# Substitutions in a minibinder against a VOC domain-containing protein

The target is a VOC domain-containing protein from the Terrabacteria group.

Target sequence: MTAPRFSAIGLVVADMAKSLAFYRALGLDIPAGADSEPHVEVTLPGGLRLMWDSVQTVHSFNPSWQAPVGSSRAALAFDCGSPQGVDEAFANLVGAGYEGGKQPWDAFWGQRYATLHDPDGNEVDLFAAA

Starting binder: GPALDEETAARLAARAAMVAGDEIMERLDDDPDFTEEDWMSGFYRVVGKRKSPDGVELAVEFRSEYIVYLAEVSVSKDGDAEVRVTRIR

Computed backbone of the complex, before any changes:
Amino acid sequence: MTAPRFSAIGLVVADMAKSLAFYRALGLDIPAGADSEPHVEVTLPGGLRLMWDSVQTVHSFNPSWQAPVGSSRAALAFDCGSPQGVDEAFANLVGAGYEGGKQPWDAFWGQRYATLHDPDGNEVDLFAAA
Amino acid sequence: GPALDEETAARLAARAAMVAGDEIMERLDDDPDFTEEDWMSGFYRVVGKRKSPDGVELAVEFRSEYIVYLAEVSVSKDGDAEVRVTRIR
Repeated sequence: MTAPRFSAIGLVVADMAKSLAFYRALGLDIPAGADSEPHVEVTLPGGLRLMWDSVQTVHSFNPSWQAPVGSSRAALAFDCGSPQGVDEAFANLVGAGYEGGKQPWDAFWGQRYATLHDPDGNEVDLFAAA
Repeated sequence: GPALDEETAARLAARAAMVAGDEIMERLDDDPDFTEEDWMSGFYRVVGKRKSPDGVELAVEFRSEYIVYLAEVSVSKDGDAEVRVTRIR
């Protein structure tokens, strides 16, 4: 008996080019030609897929979908390799005009930590072992 | 002089953002109005950016439930940084 295998995370995005630019700035290898596509995905190290669907694509099979409001209930977390990497990634993204959440700090659970918001308001966490 | 190349401008903007964050945090640490609610709700956003052959100027806003700070930072291509921080709200 084989249990279901966690294989992908999907994002619904209002502006594909803006979202992909954010994730490229975090180091994801996303082809430039993808910006005009209604569905994009990349395979991450380890085989997990990250997917972006335009709102139009989602409406084609779920016409009642609406963007959520309020605080994020999930986050994507990126291991930055070092505390300096956390600080640099945060500064790079905010300096490029993306919204920063909590600027880097030494969290009580033993990590250097920071938070960003992607263009659709999703929480993106930056961390490294302190 | 010639315009800054994109890589250099991005590096100076990242440095300006780091300076802005450090200076804003220093002011928040000393601000008696700064509460846990402000920490929990706070976010940073560039609200102004200007490039020139000599460097980058960045306006970075920290905005929370009750507090707003603006840091205006200039970073020269030679590495010198100047910052002015103002509490807006």

All structures and binding effects here are computed estimates, which experiments would have to confirm.

## Step 1: D22H/R45Q

How does predicted affinity change with D22H/R45Q?

Prediction: It falls steeply. In the starting design, our baseline, binder Asp22 only grazes target Gln103, and binder Arg45 grazes target Glu99. The variant cannot be placed reliably on the target. Losing a positive charge near Glu99 may matter, but the two substitutions cannot be separated.

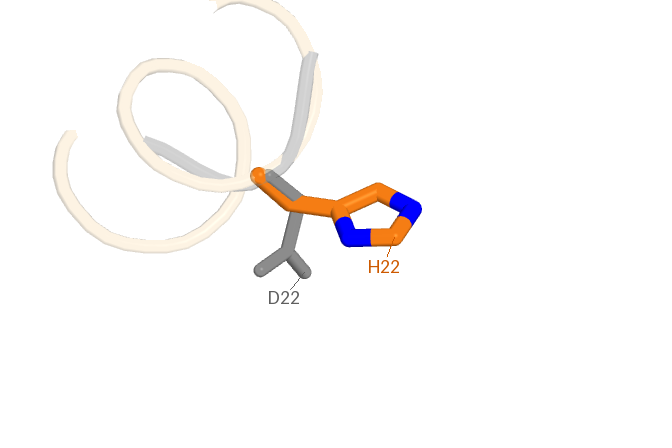
D22H laid onto the earlier pose, with the old side chain gray and the new one orange; target residues, blue in close-ups, are too distant to appear. Dashes in these pictures mark polar contacts in a single prediction; the discussion ignores those that don't recur across predictions.

## Step 2: R45E

Is R45E expected to make this a weaker binder?

Prediction: Yes, much weaker, with no dependable pose. The substitution puts a negative charge on the binder beside target Glu99. Both replacements of Arg45 remove its positive charge, suggesting that this attraction matters despite the light contact.

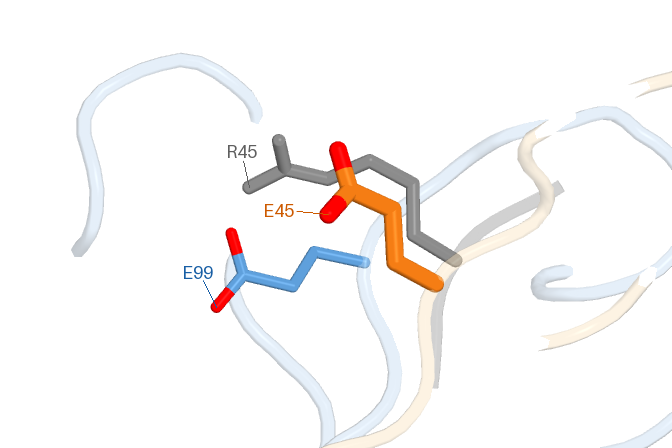
R45E with target Glu99.

## Step 3: F62E

Does F62E render the modelled binder less effective?

Prediction: No, about equally effective. Binder Phe62 has no consistent target contact, whereas Glu62 hydrogen-bonds to target Gln103. Other contacts come and go, including the loss of binder Ala17's packing against target Val94, so the changes may cancel. Phe62 stays.

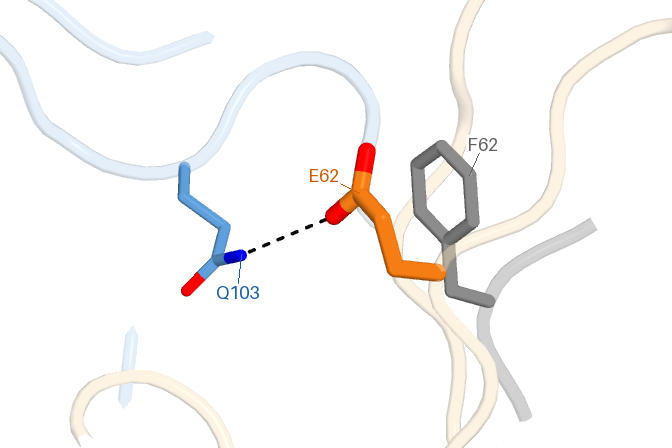
F62E with target Gln103.

## Step 4: Y44E/L58K

What happens to predicted affinity with Y44E/L58K?

Prediction: It drops sharply, and the binding pose becomes uncertain. In the baseline, binder Tyr44 pairs its backbone with target Gly100, packs against Gly100 and Gln103, and hydrogen-bonds to Gln103. Binder Leu58 just brushes target Gly95. Burying a charge at 44 could be costly, though Lys58 may also contribute.

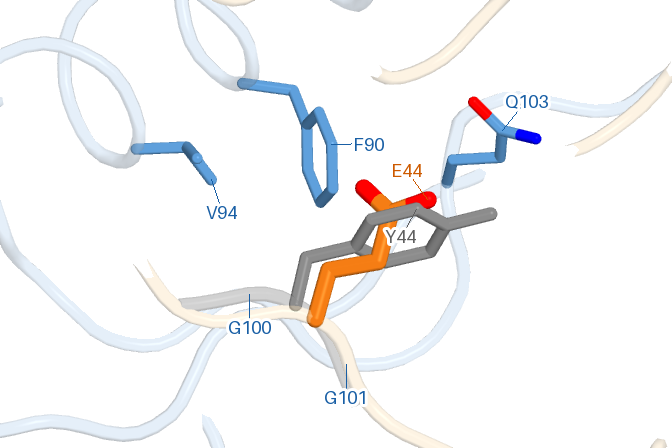
Y44E laid onto the earlier pose, with target Phe90, Val94, Gly100, Gly101 and Gln103.

## Step 5: V46Y

Does V46Y weaken predicted binding?

Prediction: Yes, greatly. Val46, on the binder's first strand, rests against target Val94 and Gly97. Tyrosine yields no trustworthy pose, perhaps because its ring needs more room than this spot offers.

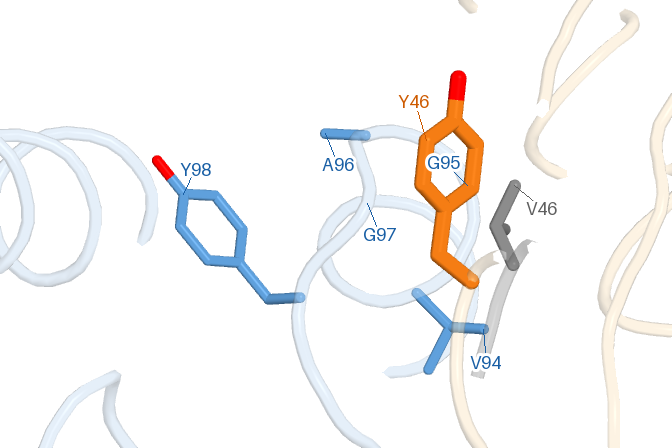
V46Y with target residues Val94 through Tyr98.

## Step 6: V46I

Is the binder expected to be less effective with V46I?

Prediction: Yes, far less. Isoleucine keeps valine's branched, nonpolar character and adds just one carbon, yet again no reliable pose emerges. Taken with tyrosine, this suggests a tight size limit against target Val94 and Gly97.

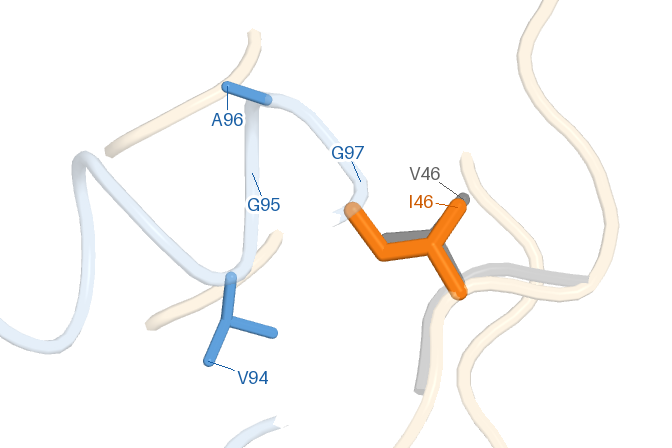
V46I laid onto the earlier pose, with target residues Val94 through Gly97.

## Step 7: A14R

How does predicted affinity respond to A14R?

Prediction: It falls a long way. Ala14, on the binder's first helix, lies against Ala91 and Asn92 of a target helix. Arginine leaves the complex without a convincing pose, plausibly because a long, charged side chain fits poorly between close helices.

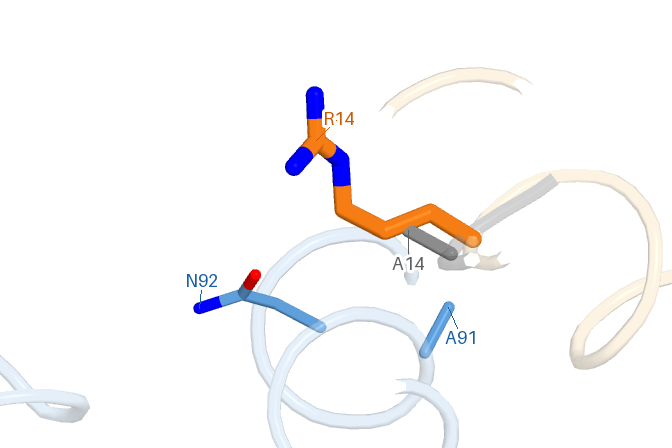
A14R with target Ala91 and Asn92.

## Step 8: G21T/Y44T

Is G21T/Y44T predicted to make this a weaker binder?

Prediction: No, a stronger one. Binder Thr21 keeps glycine's backbone hydrogen bond to target Gln103 and adds packing against it. Binder Thr44 gives up tyrosine's packing on Gln103 but keeps a hydrogen bond to it, meets target Phe90, and extends backbone pairing from target Gly100 to Gly101.

Threonine suits strands, and shrinking one side chain may make room for growing the other. Neither earns the credit alone, and both enter the baseline.

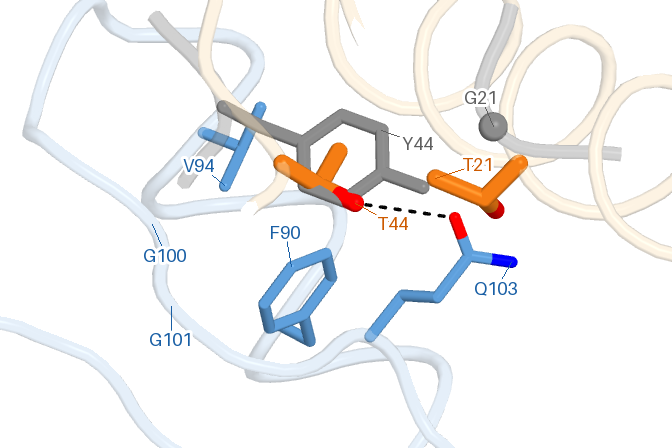
G21T/Y44T with target Phe90, Val94, Gly100, Gly101 and Gln103.

## Step 9: A17V

Does A17V render the modelled binder less effective?

Prediction: No, far more effective. In the baseline, binder Ala17 packs only against target Ala91, while valine reaches Phe90, Ala91 and Val94. Its two extra methyl groups appear to fill a small hydrophobic hollow, outweighing binder Met18's lost contacts with target Asp87 and Glu88. Val17 joins the baseline.

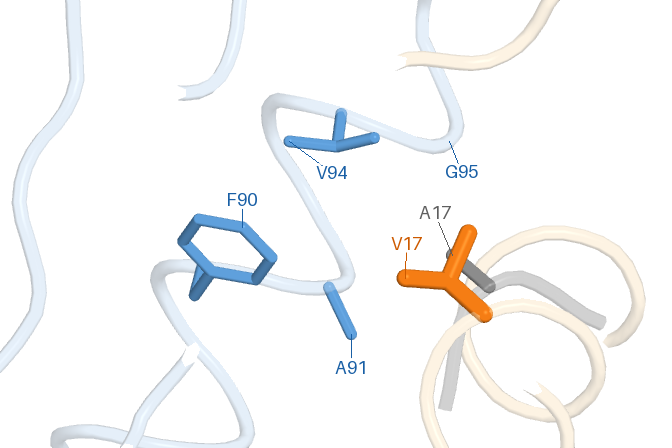
A17V with target Phe90, Ala91, Val94 and Gly95.

## Step 10: M25Q

What does M25Q do to predicted affinity?

Prediction: It holds roughly steady. Binder Met25 packs against target Gln103, and glutamine hydrogen-bonds to it instead. Meanwhile Gln103 loses its hydrogen bond with binder Thr44 and its packing with binder Trp39, so the new bond looks like an exchange. Met25 remains.

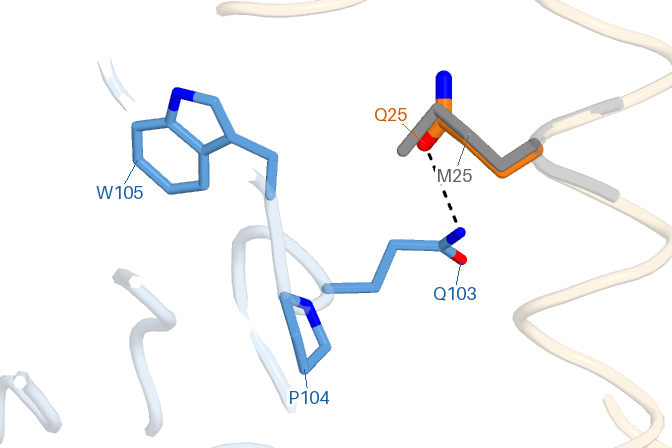
M25Q with target Gln103, Pro104 and Trp105.

## Step 11: W39A

Does W39A weaken predicted binding?

Prediction: Yes, it is weaker. Trp39, on the binder's second helix, spreads across target Lys102, Gln103 and Trp105, whereas alanine hardly reaches Lys102. The broad indole ring probably supplies coverage that a methyl group cannot. Trp39 is kept.

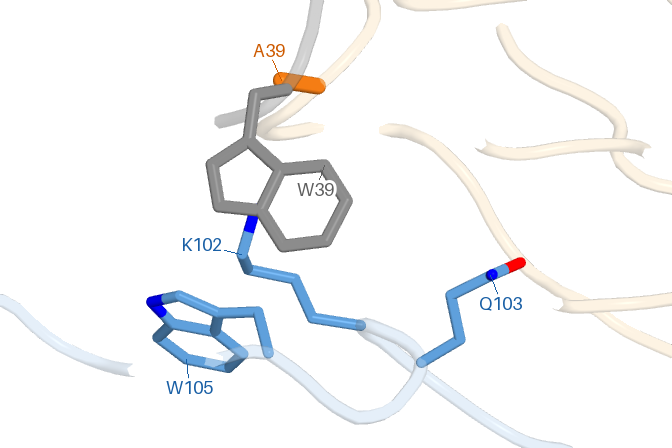
W39A with target Lys102, Gln103 and Trp105.

## Step 12: E36L

Is the binder expected to be less effective with E36L?

Prediction: No, it is about as effective. Neither glutamate nor leucine at this position on the binder's second helix makes lasting contact with the target. The added hydrophobic surface apparently has no partner, and the baseline stands.

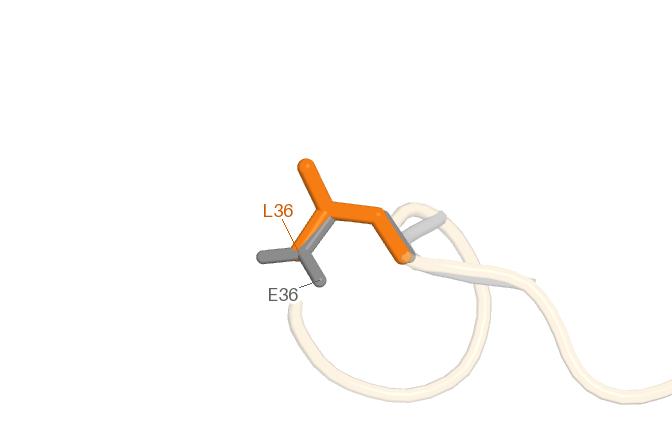
E36L, with no target residue near enough to draw.

## Step 13: V17F/T21I

How does predicted affinity change with V17F/T21I?

Prediction: It falls steeply, leaving no dependable pose. In the baseline, binder Val17 nestles against target Phe90, Ala91 and Val94, and binder Thr21 against target Gln103. Enlarging both on the same helix face may overcrowd the interface, though either could be responsible.

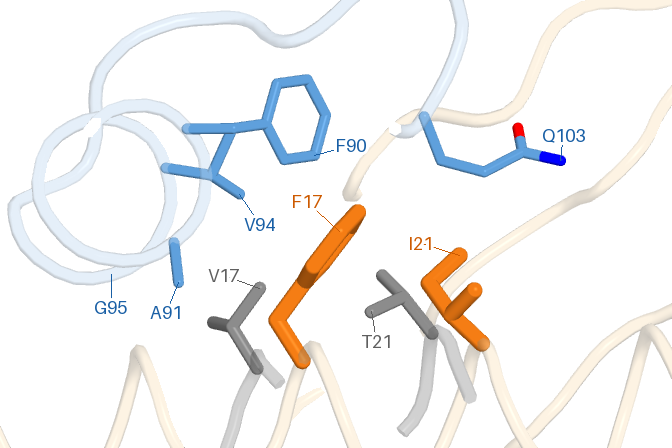
V17F/T21I with target Phe90, Ala91, Val94, Gly95 and Gln103.

## Step 14: G42I

Is G42I expected to make this a weaker binder?

Prediction: No, a stronger one. Gly42, in a binder loop, only skims target Gly101 and Lys102. Isoleucine packs against Lys102, whose long hydrocarbon stem can suit a nonpolar partner.

Binder Thr21 also gains packing on target Phe90, and binder Ile24 on target Gln103. These gains seem to outweigh losses that include backbone hydrogen bonds from binder Thr21 to Gln103 and binder Met40 to Lys102. Ile42 is carried forward.

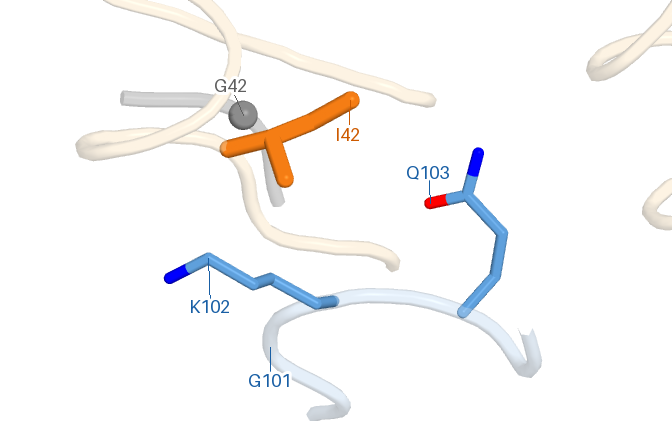
G42I with target Gly101, Lys102 and Gln103.

## Step 15: V17R

Does V17R render the modelled binder less effective?

Prediction: Yes, far less, and it cannot be positioned with confidence. A long, charged side chain replaces the binder valine that fits against target Phe90, Ala91 and Val94. The series of alanine, valine, phenylalanine and arginine suggests a nonpolar hollow of about valine's size.

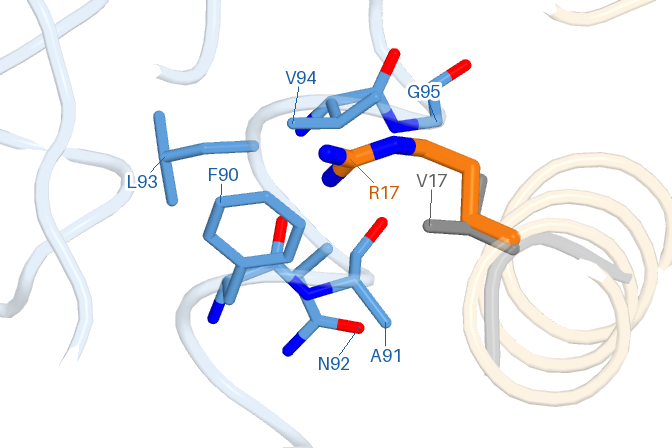
V17R laid onto the earlier pose, with target residues Phe90 through Gly95.

## Step 16: W39F/T44F

What happens to predicted affinity with W39F/T44F?

Prediction: It falls. Binder Phe39 scarcely meets target Lys102 and loses tryptophan's packing on Gln103 and Trp105. Binder Phe44 keeps the backbone pairing with target Gly100 and packs on Gln103, but gives up threonine's Phe90 contact and hydrogen bond to the Gly101 backbone. Binder Val17 and Thr21 also lose Phe90. Either substitution could explain the decline, and neither is kept.

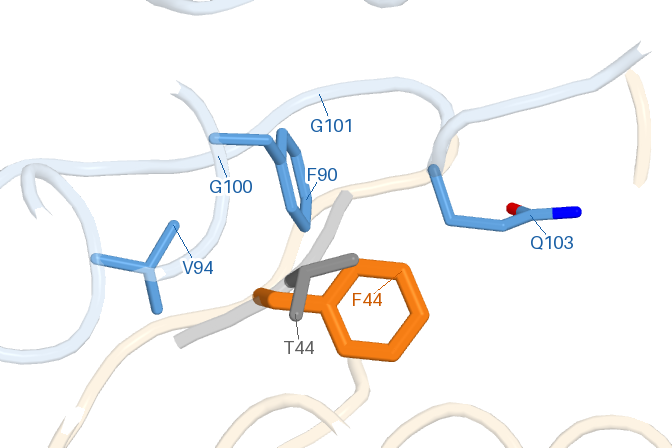
T44F with target Phe90, Val94, Gly100, Gly101 and Gln103.

## Step 17: A14E

Does A14E weaken predicted binding?

Prediction: Yes, it is weaker. Binder Glu14 packs against target Ala91 and Asn92 just as alanine does, so the contacts do not explain the drop. Since arginine also fares poorly here, size or charge of either sign may be unwelcome. Ala14 stays.

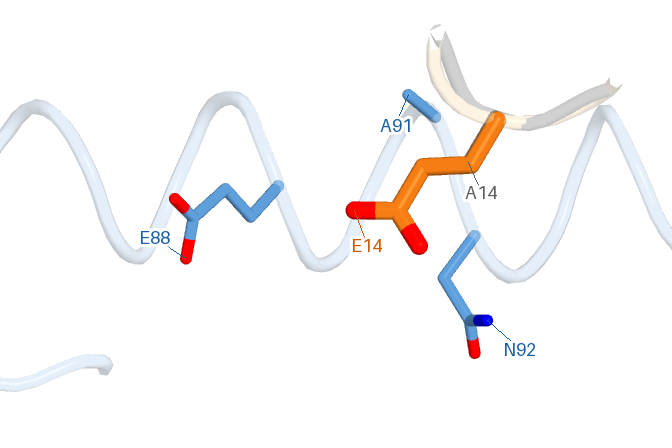
A14E with target Glu88, Ala91 and Asn92.

## The final design

The best design carries A17V/G21T/G42I/Y44T. It is predicted to bind far better than the starting binder, with a confidently modelled interface.

Final sequence: GPALDEETAARLAARAVMVATDEIMERLDDDPDFTEEDWMSIFTRVVGKRKSPDGVELAVEFRSEYIVYLAEVSVSKDGDAEVRVTRIR

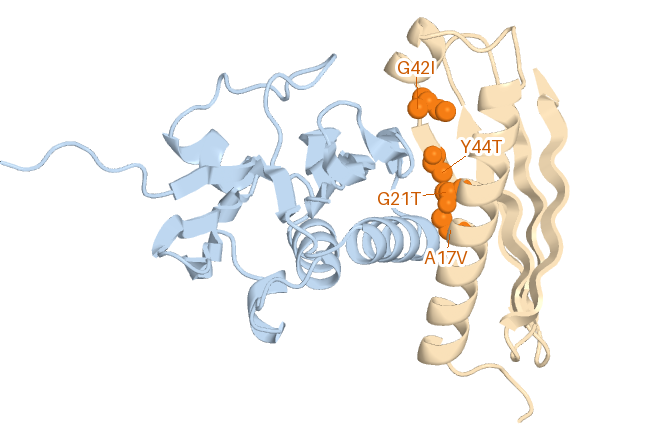
The final complex, with the target pale blue, the binder pale orange and the changed side chains as orange spheres.

## What this target wants from a binder

Against the target helix bearing Phe90, Ala91 and Val94, the predictions favor compact side chains on the binder's first helix: alanine at 14 and, above all, valine at 17. Binder Thr21 bridges target Phe90 and Gln103.

Along the binder's first strand, they favor Thr44, adopted together with Thr21, which pairs its backbone with target Gly100 and packs on Phe90. They also favor binder Arg45, which forms a salt bridge with target Glu99 in the final model, and binder Val46 against target Val94.

Around target Lys102, Gln103 and Trp105, the preference is for broader nonpolar coverage from binder Trp39 and Ile42. New hydrogen bonds to Gln103 from binder positions 25 or 62 bring no clear predicted gain.

The predictions argue against long, charged side chains at binder positions 14 and 17, a negative charge at 45, anything larger than valine at 46, and shrinking Trp39.